Researcher: The target is a bacterial high molecular weight rubredoxin, possibly just one domain of it, paired with a 75-residue minibinder.

Target: MDKTALHTLSYGVCIVSAGAVGRRNGQICNTVFQVTSEPATVAISINKLNLTHEILGMATHFSVSVLGEETPMTFIGRFGFRTGRDFDKMEGVGVRTGVSGCPVVTDNAVAFLECRLMSSFDCGTHTVFLGELEDAGILSGGAPMTYAYYHQVKKGKSPDRAPTFIGK

Starting binder: MTIEELVEAILDLLSGLVNETEEFEEFIKNFVKKHGGDDEAVDKLMNEIFEIFDADKDNEEEVKKKLKAIFKKFQ

In silico complex, binder last:
């Protein structure tokens, strides 16, 4: 079995955000995809160890901010390589309150999706959350960042260097 | 751990971003604590590392050179 076949899958680079009970957080999530078109539904895969997973257990909505190619590594690092348990990642960041009351990161985002939580599916280390799209918009004309672009350009890694298994 | 090993560890930790991960932050916290630094020093070092990748896009050799220079300050 050759697990490097998983590296042929295509992903964006997004921030998934949620708020509940006076808490909020956002995290990098590549594992975001549209499931159905009518109604429009979106799935996200979130590690059970992450603060965002804990908040999603109490939330009614989540948002997806699709990051643009020009997003600085310092911004990606804030949402991808730091825990929100000790500080509010969204402090000093462009964030608006969505129509649902859900936090929506607008800085560095080319688009946003705001989804009502419908159901979830336990995948062992991760939970897949399904949401129905309730609001969406284009925020800038920039190109969306792909996960392949992150590896090739932002991280400075050759495409032939094997990334860590997706979904860890 | 040699400086070369530290640089390779940083590159490996940043390459596997799929979800949020705490491994990079934990690595930096442990490194800074071992050298007598506080939480502000952790934040400063993490941001300094990320700024290297912003400044030297697509240039792994320059990124490695700058990362080595950062860690030489702790010898």
């Amino acid at each position: 079995m050759d697990k490097t076949a998983l590296h042929t899958l295509s992903y964006g680079v997004c921030i998934v955000s949620a708020g509940a009970v006076g808490r909020r957080n956002g995290q990098i999530c590549n594992t975001v995809f549209q499931v159905t078109s009518e109604p429009a539904t979106v799935a996200i895969s979130i590690n059970k160890l992450n603060l965002t997973h804990e908040i999603l257990g109490m939330a009614t909505h989540f948002s997806v901010s699709v990051l643009g190619e020009e997003t600085p590594m310092t911004f990606i690092g804030r949402f991808g390589f730091r825990t929100g348990r000790d500080f509010d990642k969204m402090e000093g960041v462009g964030v608006r309150t969505g129509v649902s009351g859900c936090p929506v990161v607008t800085d560095n985002a080319v688009a946003f999706l705001e989804c009502r939580l419908m159901s979830s599916f336990d995948c062992g280390t991760h939970t897949v959350f399904l949401g129905e799209l309730e609001d969406a918009g284009i925020l800038s004309g920039g190109a969306p960042m792909t996960y392949a672009y992150y590896h090739q350009v932002k991280k400075g890694k050759s495409p032939d260097r094997a990334p860590t298994f997706i979904g860890k | 751990m040699t400086i070369e090993e530290l640089v390779e560890a940083i590159l490996d930790l940043l390459s596997g971003l799929v979800n949020e991960t705490e491994e990079f932050e934990e690595f930096i916290k442990n490194f800074v604590k071992k050298h007598g630094g506080d939480d502000e020093a952790v934040d400063k070092l993490m941001n300094e590392i990320f700024e290297i990748f912003d400044a030297d896009k697509d240039n792994e050799e320059e990124v490695k050179k700058k990362l080595k220079a950062i860690f030489k300050k702790f010898q």

What is the site like?

Modeller: It has a largely nonpolar centre around target M73, F81 and Y150, bordered by a strand and loop spanning Q27 to T31 and by basic residues including R82, K89 and K154. All structures and outcomes here are computed, not measured.

Researcher: With the starting binder as the current lead, how does L14->I/S15->A/D58->G affect affinity?

Modeller: Predicted affinity decreases. Binder I14 still touches target F81 but loses leucine's reach to M73 and K155. Binder A15 trades a backbone hydrogen bond to target H151 for contact with K155, while binder G58 keeps its backbone bond. Thinner packing may be the cost.

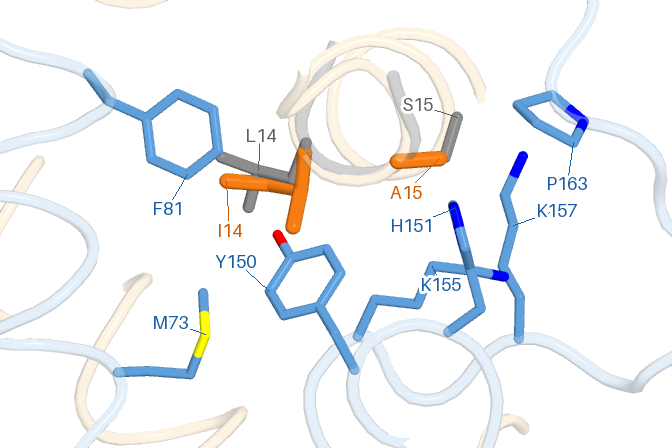
S15->A and L14->I near target M73, F81 and K155, with old side chains gray, new ones orange and target residues blue. Here and below, any dashes link polar atoms that lie close in one sampled model; the text counts only contacts that most of the models share.

Researcher: Does L14->Y/N19->L/E20->K/E22->L bind more tightly than the current lead?

Modeller: No, predicted binding is far weaker, with no reliable placement. Binder E20 forms a salt bridge with target K89 in the lead, so lysine there plausibly brings repulsion, though the other substitutions may contribute.

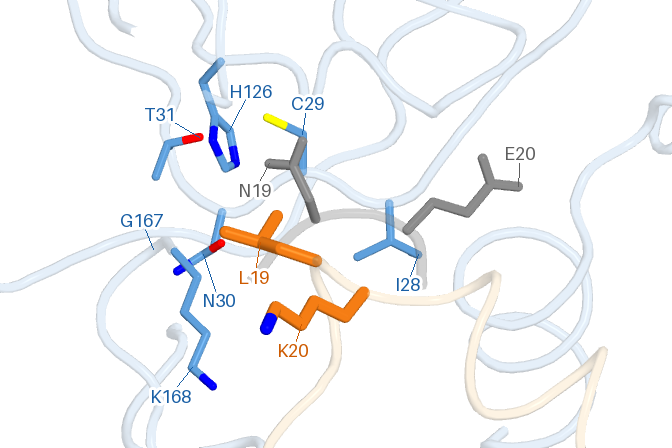
N19->L and E20->K with target I28, N30 and T31.

Researcher: Does L11->F/L17->P/F50->D make the association less stable?

Modeller: Yes, far less stable in the prediction, and the pose is uncertain. In the lead, binder L17 and F50 both lie against target F81. Proline removes a backbone hydrogen-bond donor, and aspartate brings charge to a nonpolar patch; either could be disruptive.

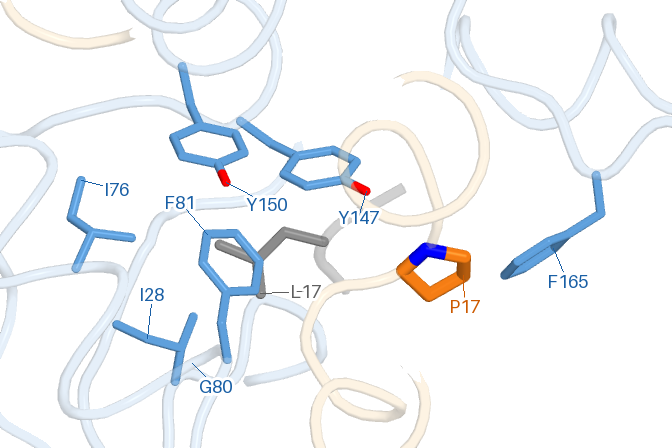
L17->P with target I28, F81 and Y150.

Researcher: Is E8->Y/L17->V/F50->G/F53->S a stronger or weaker binder?

Modeller: Much weaker, as modelled, with no dependable pose. Three nonpolar side chains shrink, including both phenylalanines covering target M73, which probably hollows out the interface. Binder position 8 also loses the charge that pairs with target R161.

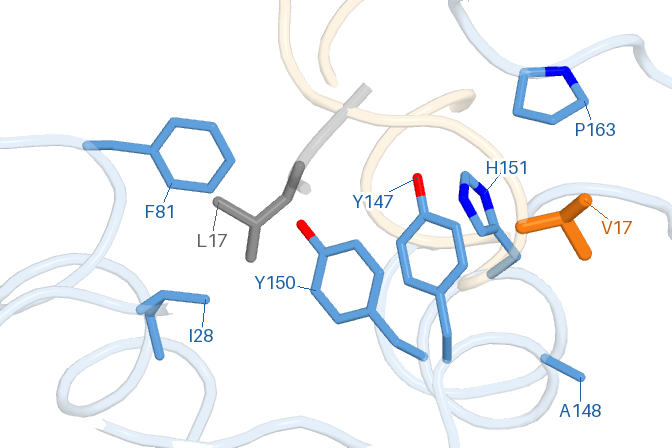
L17->V laid onto the earlier design's pose, near target I28, F81 and Y150.

Researcher: Is binding diminished with D12->H/L13->A/V18->E/N19->H?

Modeller: Yes, predicted binding is diminished. The pose shifts, and the binder loop loses hydrogen bonds to target I28, N30, S45 and N47, plus its salt bridge to K89. New contacts, including binder E22 pairing with target R85, apparently cannot compensate.

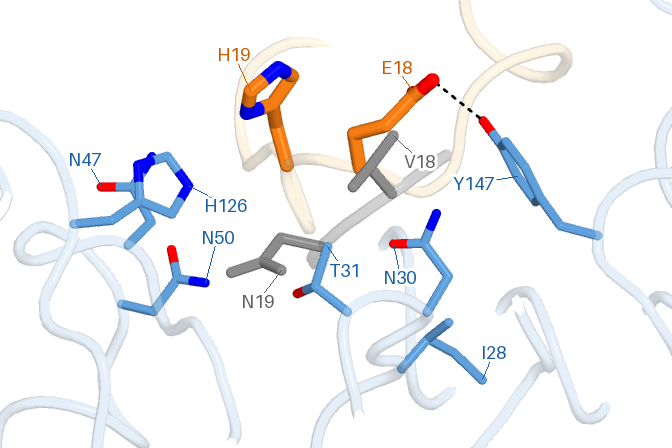
N19->H and V18->E near target N30, H126 and Y147.

Researcher: What does N19->S/E20->D/E22->V/D58->E do to affinity?

Modeller: Computed affinity falls sharply. Binder D20 retains the salt bridge to target K89, but backbone bonds to target I28, N30, H151 and V153 disappear. Keeping the charge seems insufficient when the backbone fit is lost.

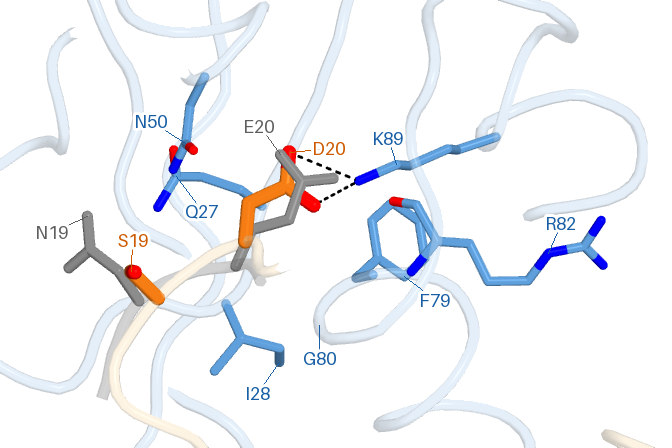
E20->D and N19->S near target Q27, N50 and K89.

Researcher: Does N19->G/E22->T/F53->Y bind more tightly?

Modeller: No, predicted binding is essentially unchanged, so the lead stays. Binder Y53 remains on target M73 and swaps K155 for K154, while the binder loop loses backbone bonds to target I28 and N30. The contacts don't show what offsets those losses.

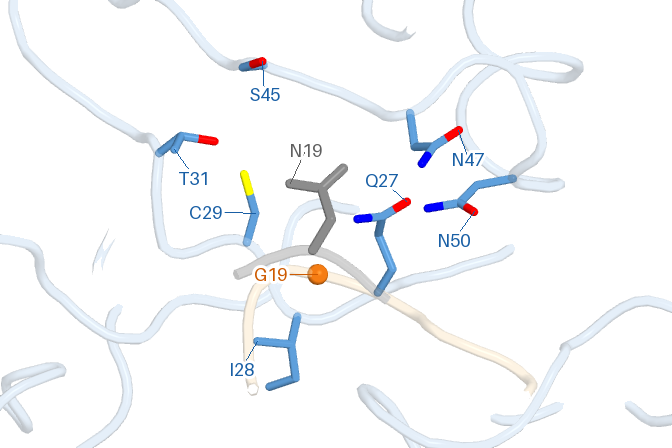
N19->G near target Q27, I28 and N47.

Researcher: Does L11->V/L14->I/V18->W/K57->E destabilize the association?

Modeller: No, the modelled association becomes more stable, making this the current lead. Binder W18 keeps the backbone bond to target N30 and spreads its broad ring across Y11, N30, T31 and Y147. Binder position 57 switches its salt bridge from target E70 to K154. Both could help, despite reduced contact at binder positions 11 and 14.

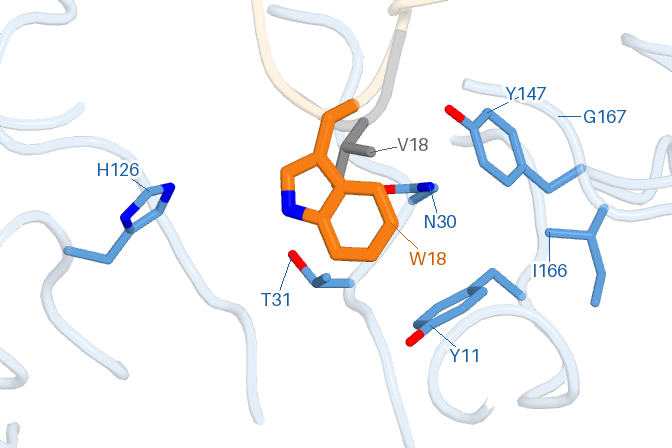
V18->W near target Y11, N30, T31 and Y147.

Researcher: Is S15->N/E20->F/E51->D/D54->A stronger or weaker than that lead?

Modeller: Far weaker by prediction, with no trustworthy pose. Binder F20 cannot form glutamate's salt bridge to target K89, and binder A54 cannot make aspartate's hydrogen bonds to the backbone of target M73 and T74. Two polar anchors probably go together.

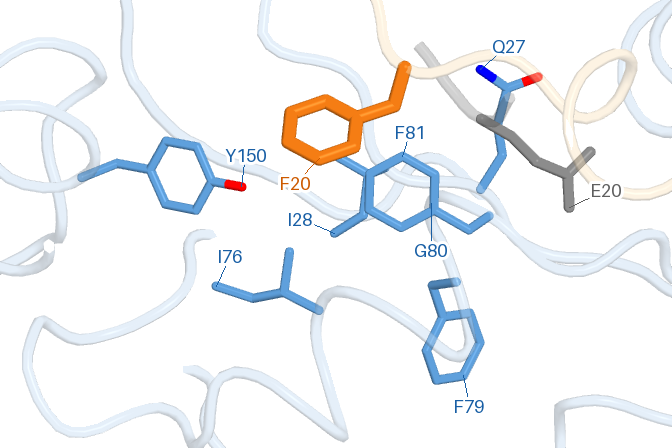
E20->F with target Q27, I28 and F81.

Researcher: Does S15->A/N19->G/F53->Y diminish binding?

Modeller: No, predicted binding is enhanced, and all three carry forward. Binder G19 gives up asparagine's bonds to target S45 and N47 and bonds through its backbone to N30. Binder A15 and Y53 keep the same partners, while W18 and E20 lose backbone bonds. Glycine's flexibility may suit a loop holding W18, but the contacts don't clearly explain the gain.

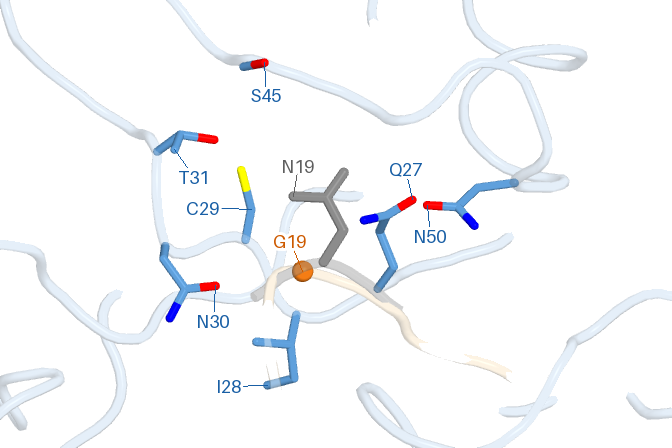
N19->G near target I28, N30 and S45.

Researcher: How does W18->V/G19->N/F50->Y/Y53->F affect affinity?

Modeller: Expected affinity decreases. Binder V18 regains a backbone bond to target N30 but lacks tryptophan's broad packing, a plausible cost. Binder Y50 keeps the same neighbours, while F53 loses target M73 and binder D54 loses its bond to target T74.

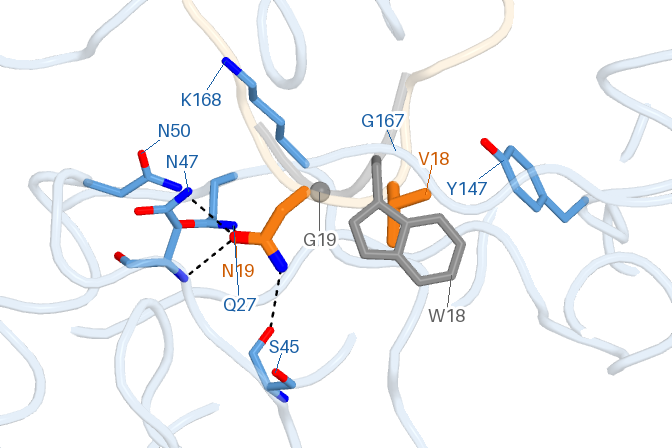
G19->N and W18->V near target S45, N47 and Y147.

Researcher: Does E22->T/D56->N/D58->G/K66->S bind more tightly?

Modeller: Yes, it is predicted to bind more tightly and becomes the current lead. Binder G58 preserves the backbone bond to target V153, and binder E20 regains one to target N50. Binder T22 loses target T83, while binder N56 and S66 make little or no contact. These small changes leave the improvement largely unexplained.

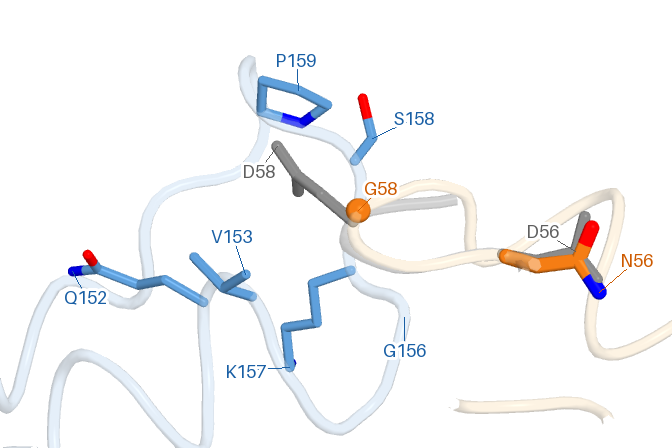
D58->G and D56->N near target V153, G156 and P159.

Researcher: Does L13->Y/A15->L/Y53->L/E57->F make the association less stable?

Modeller: Yes, computed stability drops greatly. Binder F57 cannot form the salt bridge to target K154, binder L53 loses target K155, and the backbone bond to target V153 disappears. Added packing by binder Y13 on target F81 and P163 seems a poor exchange.

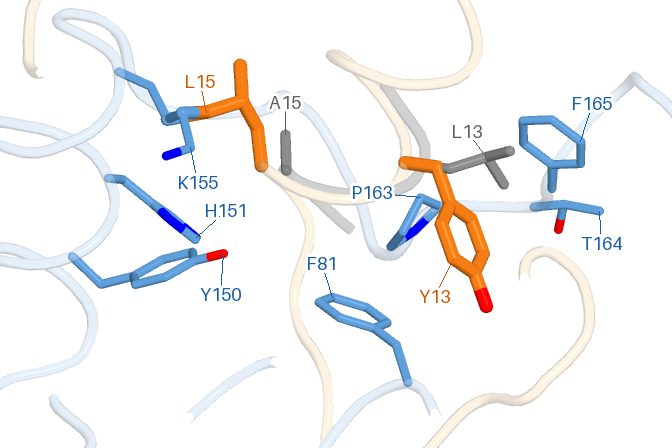
A15->L and L13->Y near target F81, K155 and P163.

Researcher: Is D12->E/A15->S/W18->V/N59->D stronger or weaker?

Modeller: Weaker, as predicted. Binder V18 only grazes target N30 and Y147, and backbone bonds to target N30, N50 and G156 vanish. Contacts at binder positions 12 and 15 are unchanged. This trial again suggests that tryptophan matters, without isolating it.

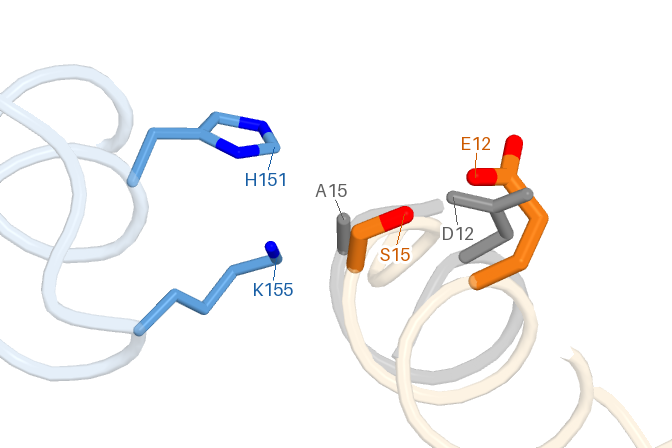
A15->S and D12->E with target H151 and K155.

Researcher: Is binding diminished with I14->Y/F50->S/Y53->A?

Modeller: Yes, predicted binding is greatly diminished, and no convincing pose emerges. Removing the binder's rings at 50 and 53 probably uncovers the patch around target M73, and tyrosine at 14 does not rescue it.

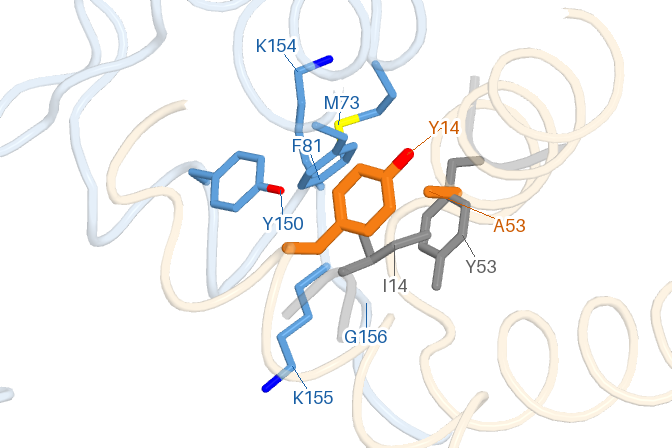
I14->Y and Y53->A with target M73, F81 and K155.

Researcher: What is the effect of I14->Y/W18->L/G19->Y/E20->S on affinity?

Modeller: Modelled affinity decreases steeply. Binder Y14 touches more of the target, but binder F50 loses target M73, possibly through crowding. Binder L18 loses target Y11 and T31, and binder Y19 and S20 barely engage, giving up the links to target I28, N30 and K89.

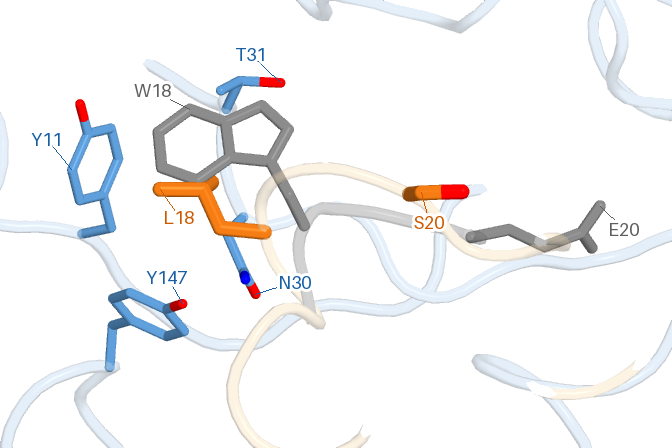
E20->S and W18->L near target Y11, N30 and Y147, with the old binder laid onto the new pose.

Researcher: Which design is best overall?

Modeller: The lead from the E22->T/D56->N/D58->G/K66->S trial, predicted to bind far better than the start, with a confidently modelled interface. It also carries L11->V/L14->I/S15->A/V18->W/N19->G/F53->Y/K57->E.

Final binder: MTIEELVEAIVDLIAGLWGETTEFEEFIKNFVKKHGGDDEAVDKLMNEIFEIYDANEGNEEEVKKSLKAIFKKFQ

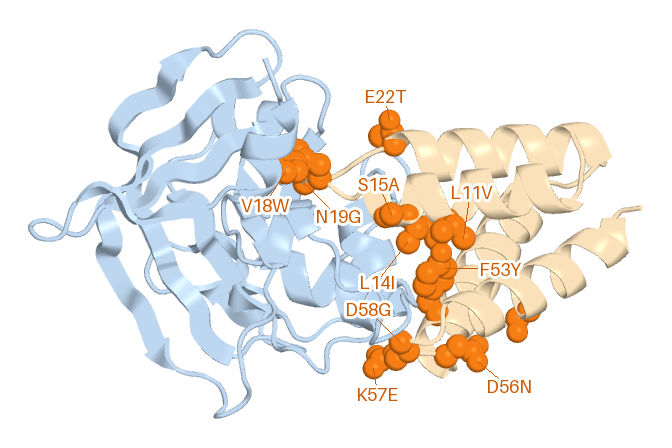
The final complex, with the target pale blue, the binder pale orange and side chains that differ from the start as orange spheres.

Researcher: What does this target want from a binder?

Modeller: Substitutions come in groups, so individual preferences are inferences. The predictions favor nonpolar cover over target M73 and F81, supplied by binder I14, L17 and F50, with an aromatic ring at 53. In the binder loop, they favor a broad W18 beside a flexible G19.

Around that centre, they favor acidic side chains: binder E20 for target K89, binder D54 for the target backbone at M73 and T74, and binder E57 for target K154. Binder E25 and D43 also pair with target R82, and binder E60 with target R161, though no trial varies them.

Designs fare much worse in the predictions when their changes include replacing binder L17 or E20, removing the rings at 50 or 53, or putting tyrosine at 14.